# Working Through a Binder for AlkB

The target is AlkB, an alpha-ketoglutarate-dependent dioxygenase from Bacteroidota; enzymes of this family are known for removing alkyl damage from nucleic acids. The binder is a 75-residue helical miniprotein. Every structure here, and every verdict on binding, is computed rather than measured, so whether any of these designs really binds is unknown.

Target sequence: MQGLKHVITIHQQQLHLSYYPNFFNTNEAHRIYEFLNHQTEWKRYPIRLFGRDVMQPRCIAYYADADKPYTYSNLKLNPKPWNQQLKYLLNCCNRVYQSNWNAALLNRYNNGLDSMGWHSDDEPELGNDPVIASFSFGITRNIKFRLKSNHKTVYNLPLEHGSLLIMHGGTQLYWQHALPKAKSITAARINITFRSIV

Starting binder sequence: MTKEEKKEKLVELLEEFSKNPPSKDVSLEQFKKDLKVFFEDFFDLDEDDEEFLGLDDMNFTEEELEKMYKILKGE

Computed backbone of the complex, before any changes:
């Protein structure tokens, strides 16, 4: 936690980000990565596309308050109860940005071939104009943002091991984000996205 | 992958899916939602792609969407 003193603020054309590249020091980041990697029940779920069941390209896990189910990529997720590691991360979010953080979606990108295309976090359960907190562990991957009204307006950000990204109000409303493939990367990334489910 | 290559790949997928009866029960509204999920989770998004294209970049007209939908339905 003591590493959160360094913050990079981006605030342009309703893109509003706070990025903490050294939120955790390397030793703590590694310990958290190892816990999440080995103690999370990672699953690939079938989702319905074009009338068929197709396996998700990523492993996920969903933790939340018991009354907070979530629909993600045509998949309804029922929450698992919080563990101590995720409660610790939730408390870290509140020290940086106070909110009713009541849900966490975990994604494991096994290597650089795993990706996520252009989208906004705009599911109805998130309410209007949500604030999103995202921890990253493992290999660095680049996230891209683009303005919905002009796709040539792009901002790139490396998501480093042990980092925290806060996507403030305006961001999901006016921008999209994506995690492109990076063919040379063979190591995994774990992402924990905290949300306030309404 | 170019915009035209992405369109061709999508049409090939829809033609493949049209060969099984369950695909024919998909509504146009659900088809549009499924396209969004497909581009978000399954379509190859590569840093080496010149324009880094997503669904919004395809600029499908309503007519084009309905044609693709008919392909999925085997019509």
């Amino acid at each position: 936690m003591q590493g959160l003193k360094h913050v990079i603020t981006i605030h342009q054309q309703q893109l509003h980000l706070s990025y903490y590249p050294n939120f955790f020091n390397t030793n703590e980041a590694h310990r958290i990565y190892e816990f999440l990697n080995h103690q999370t029940e990672w699953k690939r779920y079938p989702i319905r596309l074009f009338g068929r069941d197709v396996m998700q390209p990523r492993c996920i896990a969903y933790y939340a308050d018991a009354d907070k189910p979530y629909t993600y990529s045509n998949l309804k997720l029922n929450p698992k109860p919080w563990n101590q590691q995720l409660k610790y991360l939730l408390n870290c979010c509140n020290r940086v940005y106070q909110s009713n953080w009541n849900a966490a979606l975990l994604n494991r990108y096994n290597n650089g071939l795993d990706s996520m295309g252009w989208h906004s976090d705009d599911e109805p359960e998130l309410g209007n104009d949500p604030v999103i907190a995202s921890f990253s562990f493992g290999i660095t991957r680049n996230i891209k943002f683009r303005l919905k009204s002009n796709h040539k307006t792009v901002y790139n950000l490396p998501l480093e091991h042990g980092s925290l990204l806060i996507m403030h109000g305006g961001t999901q409303l006016y921008w999209q984000h994506a995690l492109p493939k990076a063919k040379s990367i063979t190591a995994a990334r774990i992402n924990i996205t905290f949300r306030s489910i309404v | 992958m170019t915009k035209e290559e992405k369109k061709e790949k999508l049409v090939e997928l829809l033609e493949e899916f049209s060969k099984n009866p369950p695909s024919k029960d998909v509504s146009l509204e659900q088809f549009k939602k499924d396209l969004k999920v497909f581009f978000e989770d399954f379509f190859d998004l590569d840093e080496d792609d010149e324009e880094f294209l997503g669904l919004d970049d395809m600029n499908f007209t309503e007519e084009e969407l309905e044609k693709m939908y008919k392909i999925l339905k085997g019509e």

In the starting model, binder helix 3 lies across the target, and its residues F31, D34, L35 and F38 gather around the target's F50. Helix 1 adds L13, L14 and F17 to that cluster, and L72 reaches it from helix 4. Further along helix 3, D41 and F42 meet the target's P57 region. The loop that follows carries acidic residues towards target lysines K181 and K183, while F52 rests near the target's W118.

Each candidate below is compared with the parent sequence, the best design so far. A candidate predicted to bind better becomes the new parent; any other is set aside.

## Helix 3 over P57 and F50

Problem: Does D41→I, in binder helix 3, weaken or strengthen binding to the target?

Solution: It weakens it, by a plain margin in the prediction, so the parent sequence stands. D41 packs on the target's P57, forms a salt bridge with R58 and hydrogen-bonds to S73. I41 has only packing on the target's V54. The likely reason is that an aliphatic side chain cannot replace the charge and hydrogen bonding of aspartate. New polar contacts from binder D44 and E47 do not make up the difference.

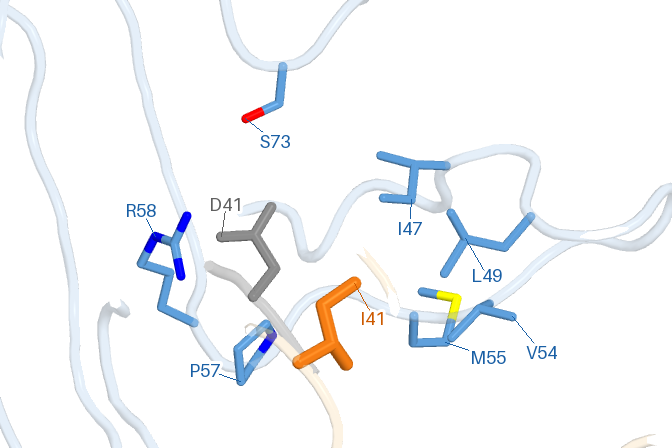
Close-up of D41→I, old side chain gray and new one orange, with target residues I47, L49, V54, M55, P57, R58 and S73 in blue. These views use one predicted model apiece and draw its polar contacts as dashes; the text goes by what most predictions agree on, which may be fewer bonds.

Problem: I'm sorry to bother you, but could you say whether F31→S, also in helix 3, is a favourable change for binding the target?

Solution: No, it is unfavourable, with a large predicted loss, and the parent is kept. F31 packs on the target's F50, while S31 hardly reaches it. Serine is small and polar, so it probably leaves a gap where an aromatic ring had been. Binder L13 also loses its packing on F50, and S23 its hydrogen bond to the F50 backbone.

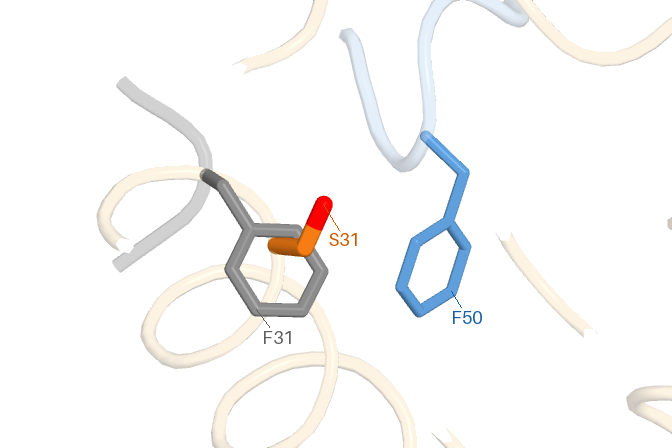
Close-up of F31→S beside target residue F50.

## Both ends of the interface

Problem: Rate the pair F17→M (helix 1) and D57→V (the loop before helix 4) as positive, negative or null for affinity.

Solution: Negative, most likely, and by a wide predicted margin; neither replacement is carried forward. M17 keeps what F17 had: packing on the target's F50 and R52, and a backbone hydrogen bond to R52. V57 keeps nothing, whereas D57 forms a salt bridge with the target's R146 and a hydrogen bond to H151. The lost charge at 57 is therefore the likelier culprit, but the two changes were made together, and L13 and L14 also lose their packing on F50.

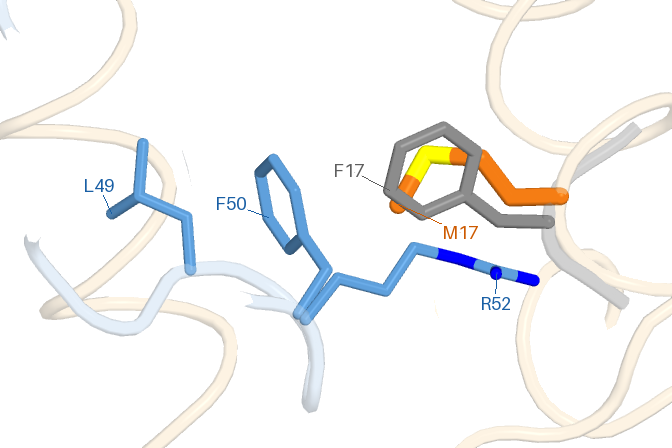
Close-up of F17→M, with the old binder laid onto the new pose, near target residues L49, F50 and R52.

Problem: Say we engineered P22→D (helix 2) and E47→L (the loop after helix 3) into the binder. Gain, loss, or no real change in binding?

Solution: No real change is predicted, and the parent sequence stays as it was. P22 has no steady contact, while D22 forms a salt bridge with the target's R48. L47 keeps E47's packing on P180 and adds a backbone-to-backbone hydrogen bond with K181. Against that, L13 loses its packing on the target's F50, F17 its backbone hydrogen bond to R52, and S23 its hydrogen bond to the F50 backbone. Gains and losses may simply cancel.

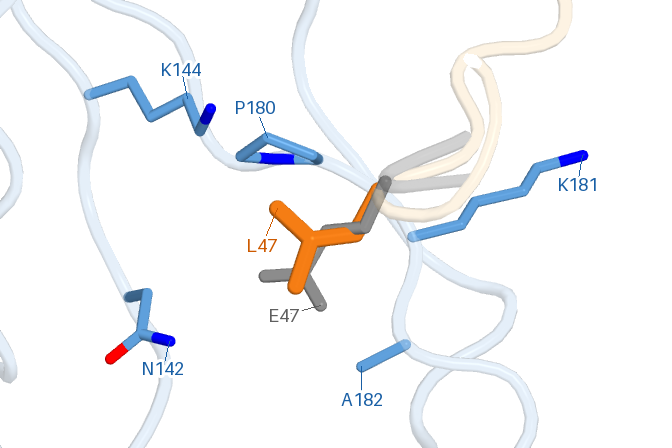
Close-up of E47→L with target residues N142, K144, P180, K181 and A182.

Problem: I was wondering whether you might tell me if E40→D (helix 3) together with L72→R (helix 4) makes this a weaker binder of the target.

Solution: Yes, a much weaker binder, according to the prediction, so both are dropped. E40 shares a backbone-to-backbone hydrogen bond with the target's G117 and packs on H119. D40 only grazes G117 and W118. Aspartate has the same charge but is shorter, which may explain the lost reach to H119. R72 still packs on the target's F50, though its share of the loss cannot be separated out.

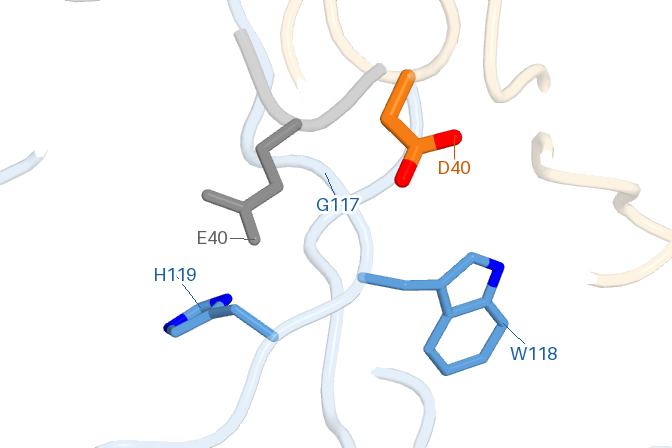
Close-up of E40→D with target residues G117, W118 and H119.

## The polar corner at R58 and S73

Problem: Do F17→K (helix 1) and D41→T (helix 3), made together, weaken or strengthen binding to the target?

Solution: They weaken it, plainly but not drastically, in the model's ranking, and the parent remains. K17 keeps the backbone hydrogen bond to the target's R52 but loses the packing on F50 and R52, and it brings a positive charge close to R52. T41 still packs on P57 but no longer engages R58 or S73. Repulsion between like charges probably contributes, but the pair does not show how much each replacement costs.

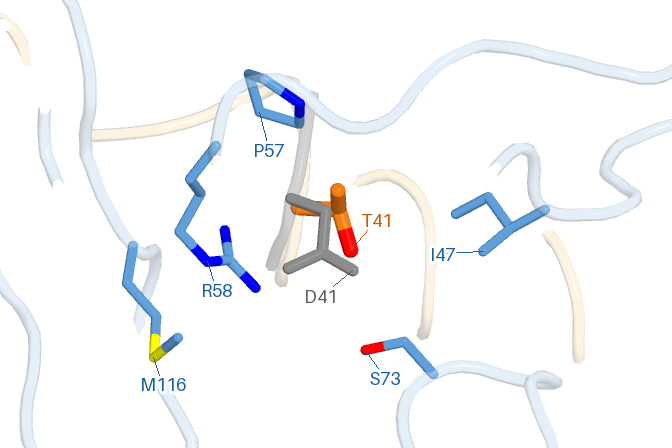
Close-up of D41→T with target residues I47, P57, R58, S73 and M116.

Problem: Sorry to trouble you again, but is D41→N, on its own, a favourable change for binding the target?

Solution: It is neutral, neither favourable nor harmful as far as the prediction can tell, and D41 stays in the parent sequence. N41 still packs on the target's P57 and hydrogen-bonds to both R58 and S73. Asparagine lacks the charge for a salt bridge, but it is polar and close to aspartate in size, which is probably why so little changes.

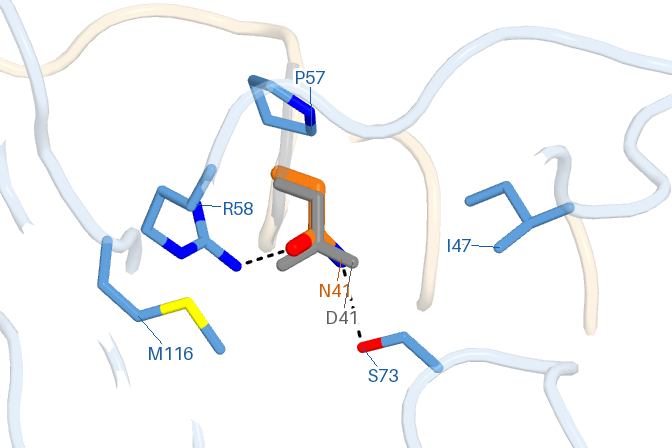
Close-up of D41→N with target residues I47, P57, R58, S73 and M116.

## Around W118, with a return to P57

Problem: Rate F52→L, in the loop before helix 4, as positive, negative or null for affinity.

Solution: Positive, most likely: the candidate is predicted to bind better and becomes the new parent sequence. L52 keeps the backbone hydrogen bond to the target's W118 and the packing on W118 and K144. It gives up F52's packing on P180 and gains a backbone hydrogen bond to R146. That extra bond may be the reason, though the contacts alone do not settle it.

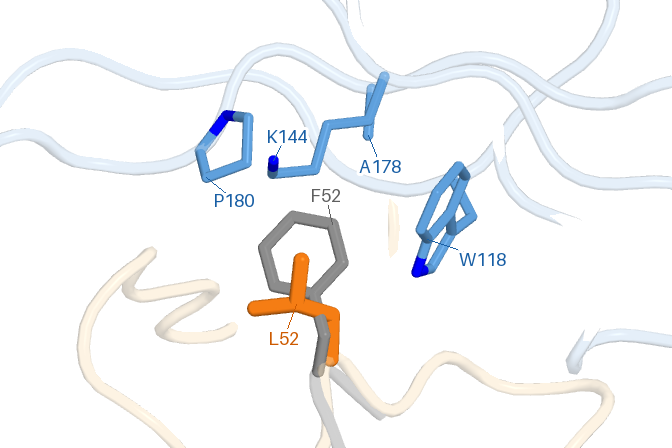
Close-up of F52→L with target residues W118, K144, A178 and P180.

Problem: Say we engineered D41→I into this new parent, which already carries L52. Gain, loss, or no real change in binding?

Solution: Loss, and a large one in the prediction; D41 is retained. I41 now packs on the target's I47 and V54, but the contacts with P57, R58 and S73 are gone. Nearby, binder D34 loses its hydrogen bonds to N74 and the F50 backbone. As before, the probable cause is that isoleucine offers no polar partner for R58 and S73.

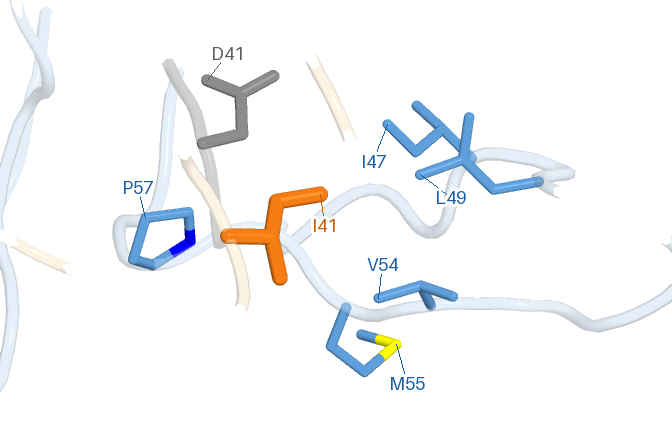
Close-up of D41→I, with the old binder laid onto the new pose, near target residues I47, L49, V54, M55 and P57.

Problem: Might you tell me whether L45→F, in the loop after helix 3, makes this a weaker binder of the target?

Solution: Yes, a weaker binder by a plain predicted margin, so L45 stays. The contacts do not explain it. F45 keeps L45's packing on the target's G117, W118 and P180, along with the backbone-to-backbone hydrogen bond with K181, and even adds packing on A178. The larger ring may fit less comfortably there, but that is a guess.

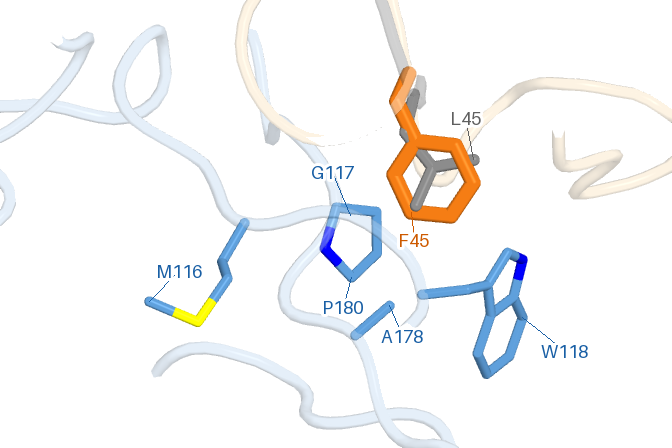
Close-up of L45→F with target residues M116, G117, W118, A178 and P180.

## The F50 cluster and the basic rim

Problem: Do L13→N (helix 1) and F38→Y (helix 3) together weaken or strengthen binding to the target?

Solution: Neither; predicted binding is steady, and the parent sequence is unchanged. N13 loses L13's packing on the target's F50. Y38 keeps its packing on F50 but gives up L49. Several other binder residues still surround F50, so L13's contribution may be dispensable, though one replacement could also be masking the other.

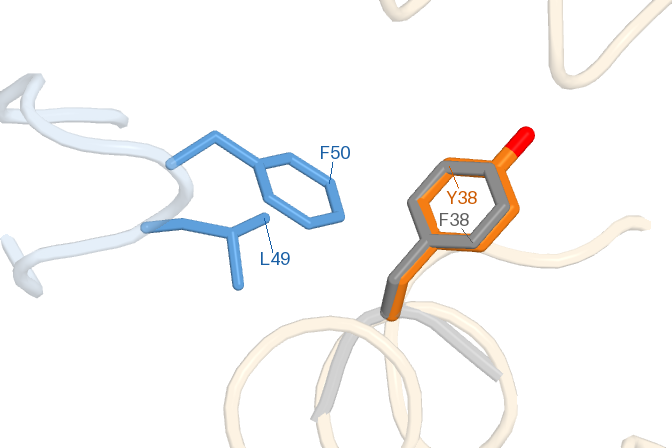
Close-up of F38→Y with target residues L49 and F50.

Problem: Could you say, if it isn't a bother, whether P22→K (helix 2) with L45→P (the loop after helix 3) is a favourable change for binding the target?

Solution: Neutral, neither favourable nor harmful in the prediction, and neither is adopted. K22 places a positive charge near the target's R48. P45 keeps the backbone-to-backbone hydrogen bond with K181 but loses the packing on G117, W118 and P180. New contacts elsewhere, including binder V26 on F50 and a hydrogen bond from D44 to S115, may offset this.

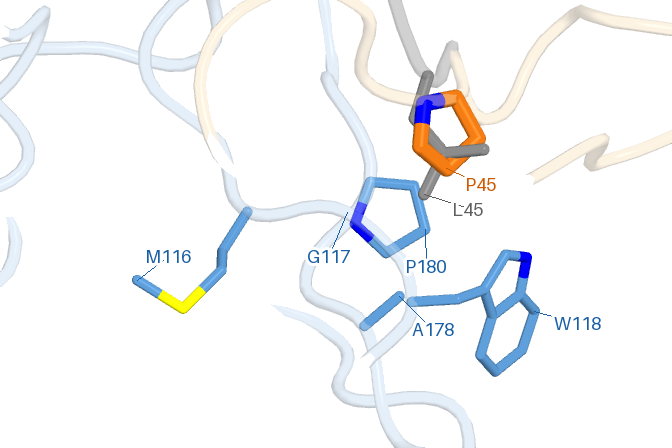
Close-up of L45→P with target residues M116, G117, W118, A178 and P180.

Problem: Rate F17→E (helix 1) with D56→H (the loop before helix 4) as positive, negative or null for affinity.

Solution: Negative, most likely, by a plain predicted margin; the parent sequence holds. E17 gains a salt bridge with the target's R52 but loses F17's packing on F50, R52 and V54. H56 swaps a hydrogen bond to Q176 for packing on H151. The salt bridge probably does not repay the lost hydrophobic packing, although H56 may share the blame.

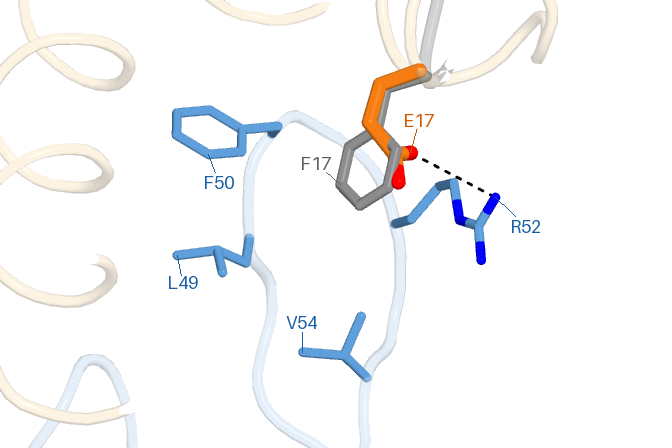
Close-up of F17→E with target residues L49, F50, R52 and V54.

Problem: Say we engineered N20→V (the loop after helix 1) and L45→E (the loop after helix 3) into the binder. Gain, loss, or no real change in binding?

Solution: A plain loss is predicted, and both are set aside. V20 gains a backbone hydrogen bond to the target's R52, and binder S23 picks up new hydrogen bonds to R48 and G51. E45 keeps only the backbone-to-backbone bond with K181. P45 lost the same packing without a net predicted cost, so the trouble may lie in putting a charge where leucine met W118 and P180. The pairing leaves that open.

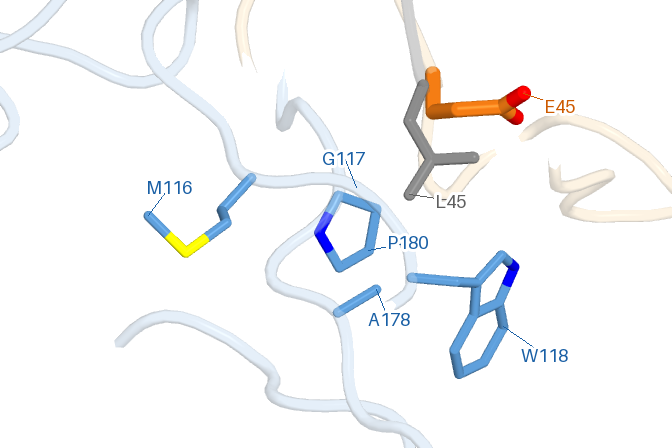
Close-up of L45→E with target residues M116, G117, W118, A178 and P180.

Problem: Would L13→K (helix 1) and D46→E (the loop after helix 3) make this a weaker binder of the target?

Solution: Yes, a weaker binder, by a plain margin in the prediction, and the parent is kept. E46 preserves the salt bridge with the target's K183 and also packs on K181, so its contacts show no fault. K13 loses the packing on F50. N13 lost it too, without a net cost, so lysine's charge beside a hydrophobic cluster may be what hurts, though the pair does not prove it.

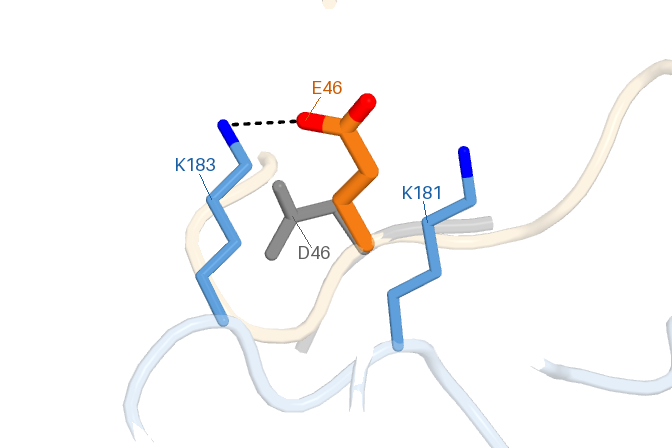
Close-up of D46→E with target residues K181 and K183.

Problem: Do P22→D (helix 2) and F38→Y (helix 3) together weaken or strengthen binding to the target?

Solution: They strengthen it, by a plain predicted margin, and both enter the parent sequence beside L52. D22 forms a salt bridge with the target's R48, where P22 only brushed G51. Y38 keeps its packing on F50 and gives up L49, while binder N20 now packs on R52. The new salt bridge is a plausible source of the gain, but neither replacement has been tried alone.

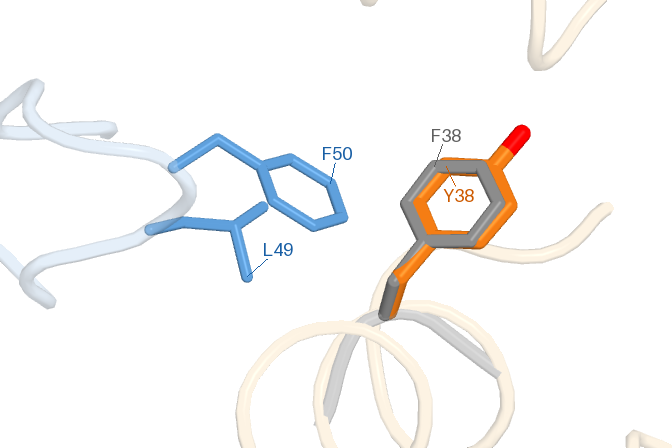
Close-up of F38→Y with target residues L49 and F50.

## The final design and what this target wants

The best design overall is this last one, which differs from the start by P22→D, F38→Y and F52→L and is predicted to bind better than it.

Final binder sequence: MTKEEKKEKLVELLEEFSKNPDSKDVSLEQFKKDLKVYFEDFFDLDEDDEELLGLDDMNFTEEELEKMYKILKGE

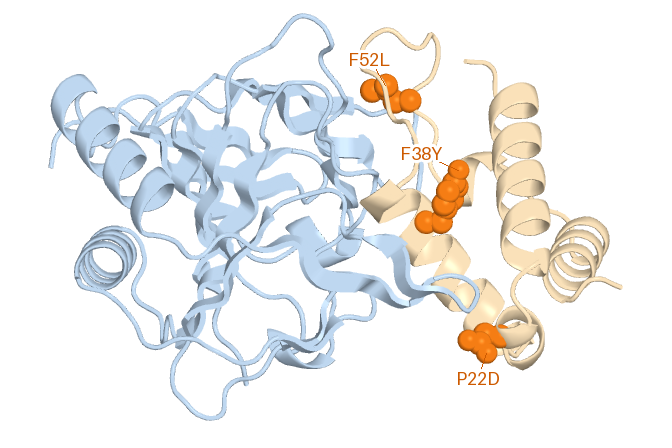
The whole final complex, target pale blue and binder pale orange, with the side chains that differ from the start shown as orange spheres.

The predictions favor a hydrophobic cluster around the target's F50. F31 is its clearest member: serine there, tested alone, is very costly. Position 17 also appears to want a hydrophobic side chain, since lysine and glutamate both came with losses, though always alongside a second change. Position 38 accepts tyrosine in both pairs tried. Position 13 seems more forgiving, at least of asparagine; lysine there is doubtful.

Position 41 needs a polar side chain that can reach the target's R58 and S73. Aspartate and asparagine are predicted to serve about equally, while isoleucine fails in two different parents. Threonine came with a loss too, but in a pair.

The target's basic rim suits acidic partners. The final model pairs D22 with R48, D44 with K181, D46 with K183 and D57 with R146. Replacing D57 with valine came with a large loss, again in a pair, so that charge is best kept. Glutamate at position 40 also looks worth keeping, with similar doubt.

Near the target's W118, leucine is favored over phenylalanine at both 45 and 52, each tested alone. More aromatic surface is not automatically better here, even when the contacts look richer.

What to avoid, then, is a small polar residue at 31, an aliphatic one at 41, and, more tentatively, charges placed inside the hydrophobic patches.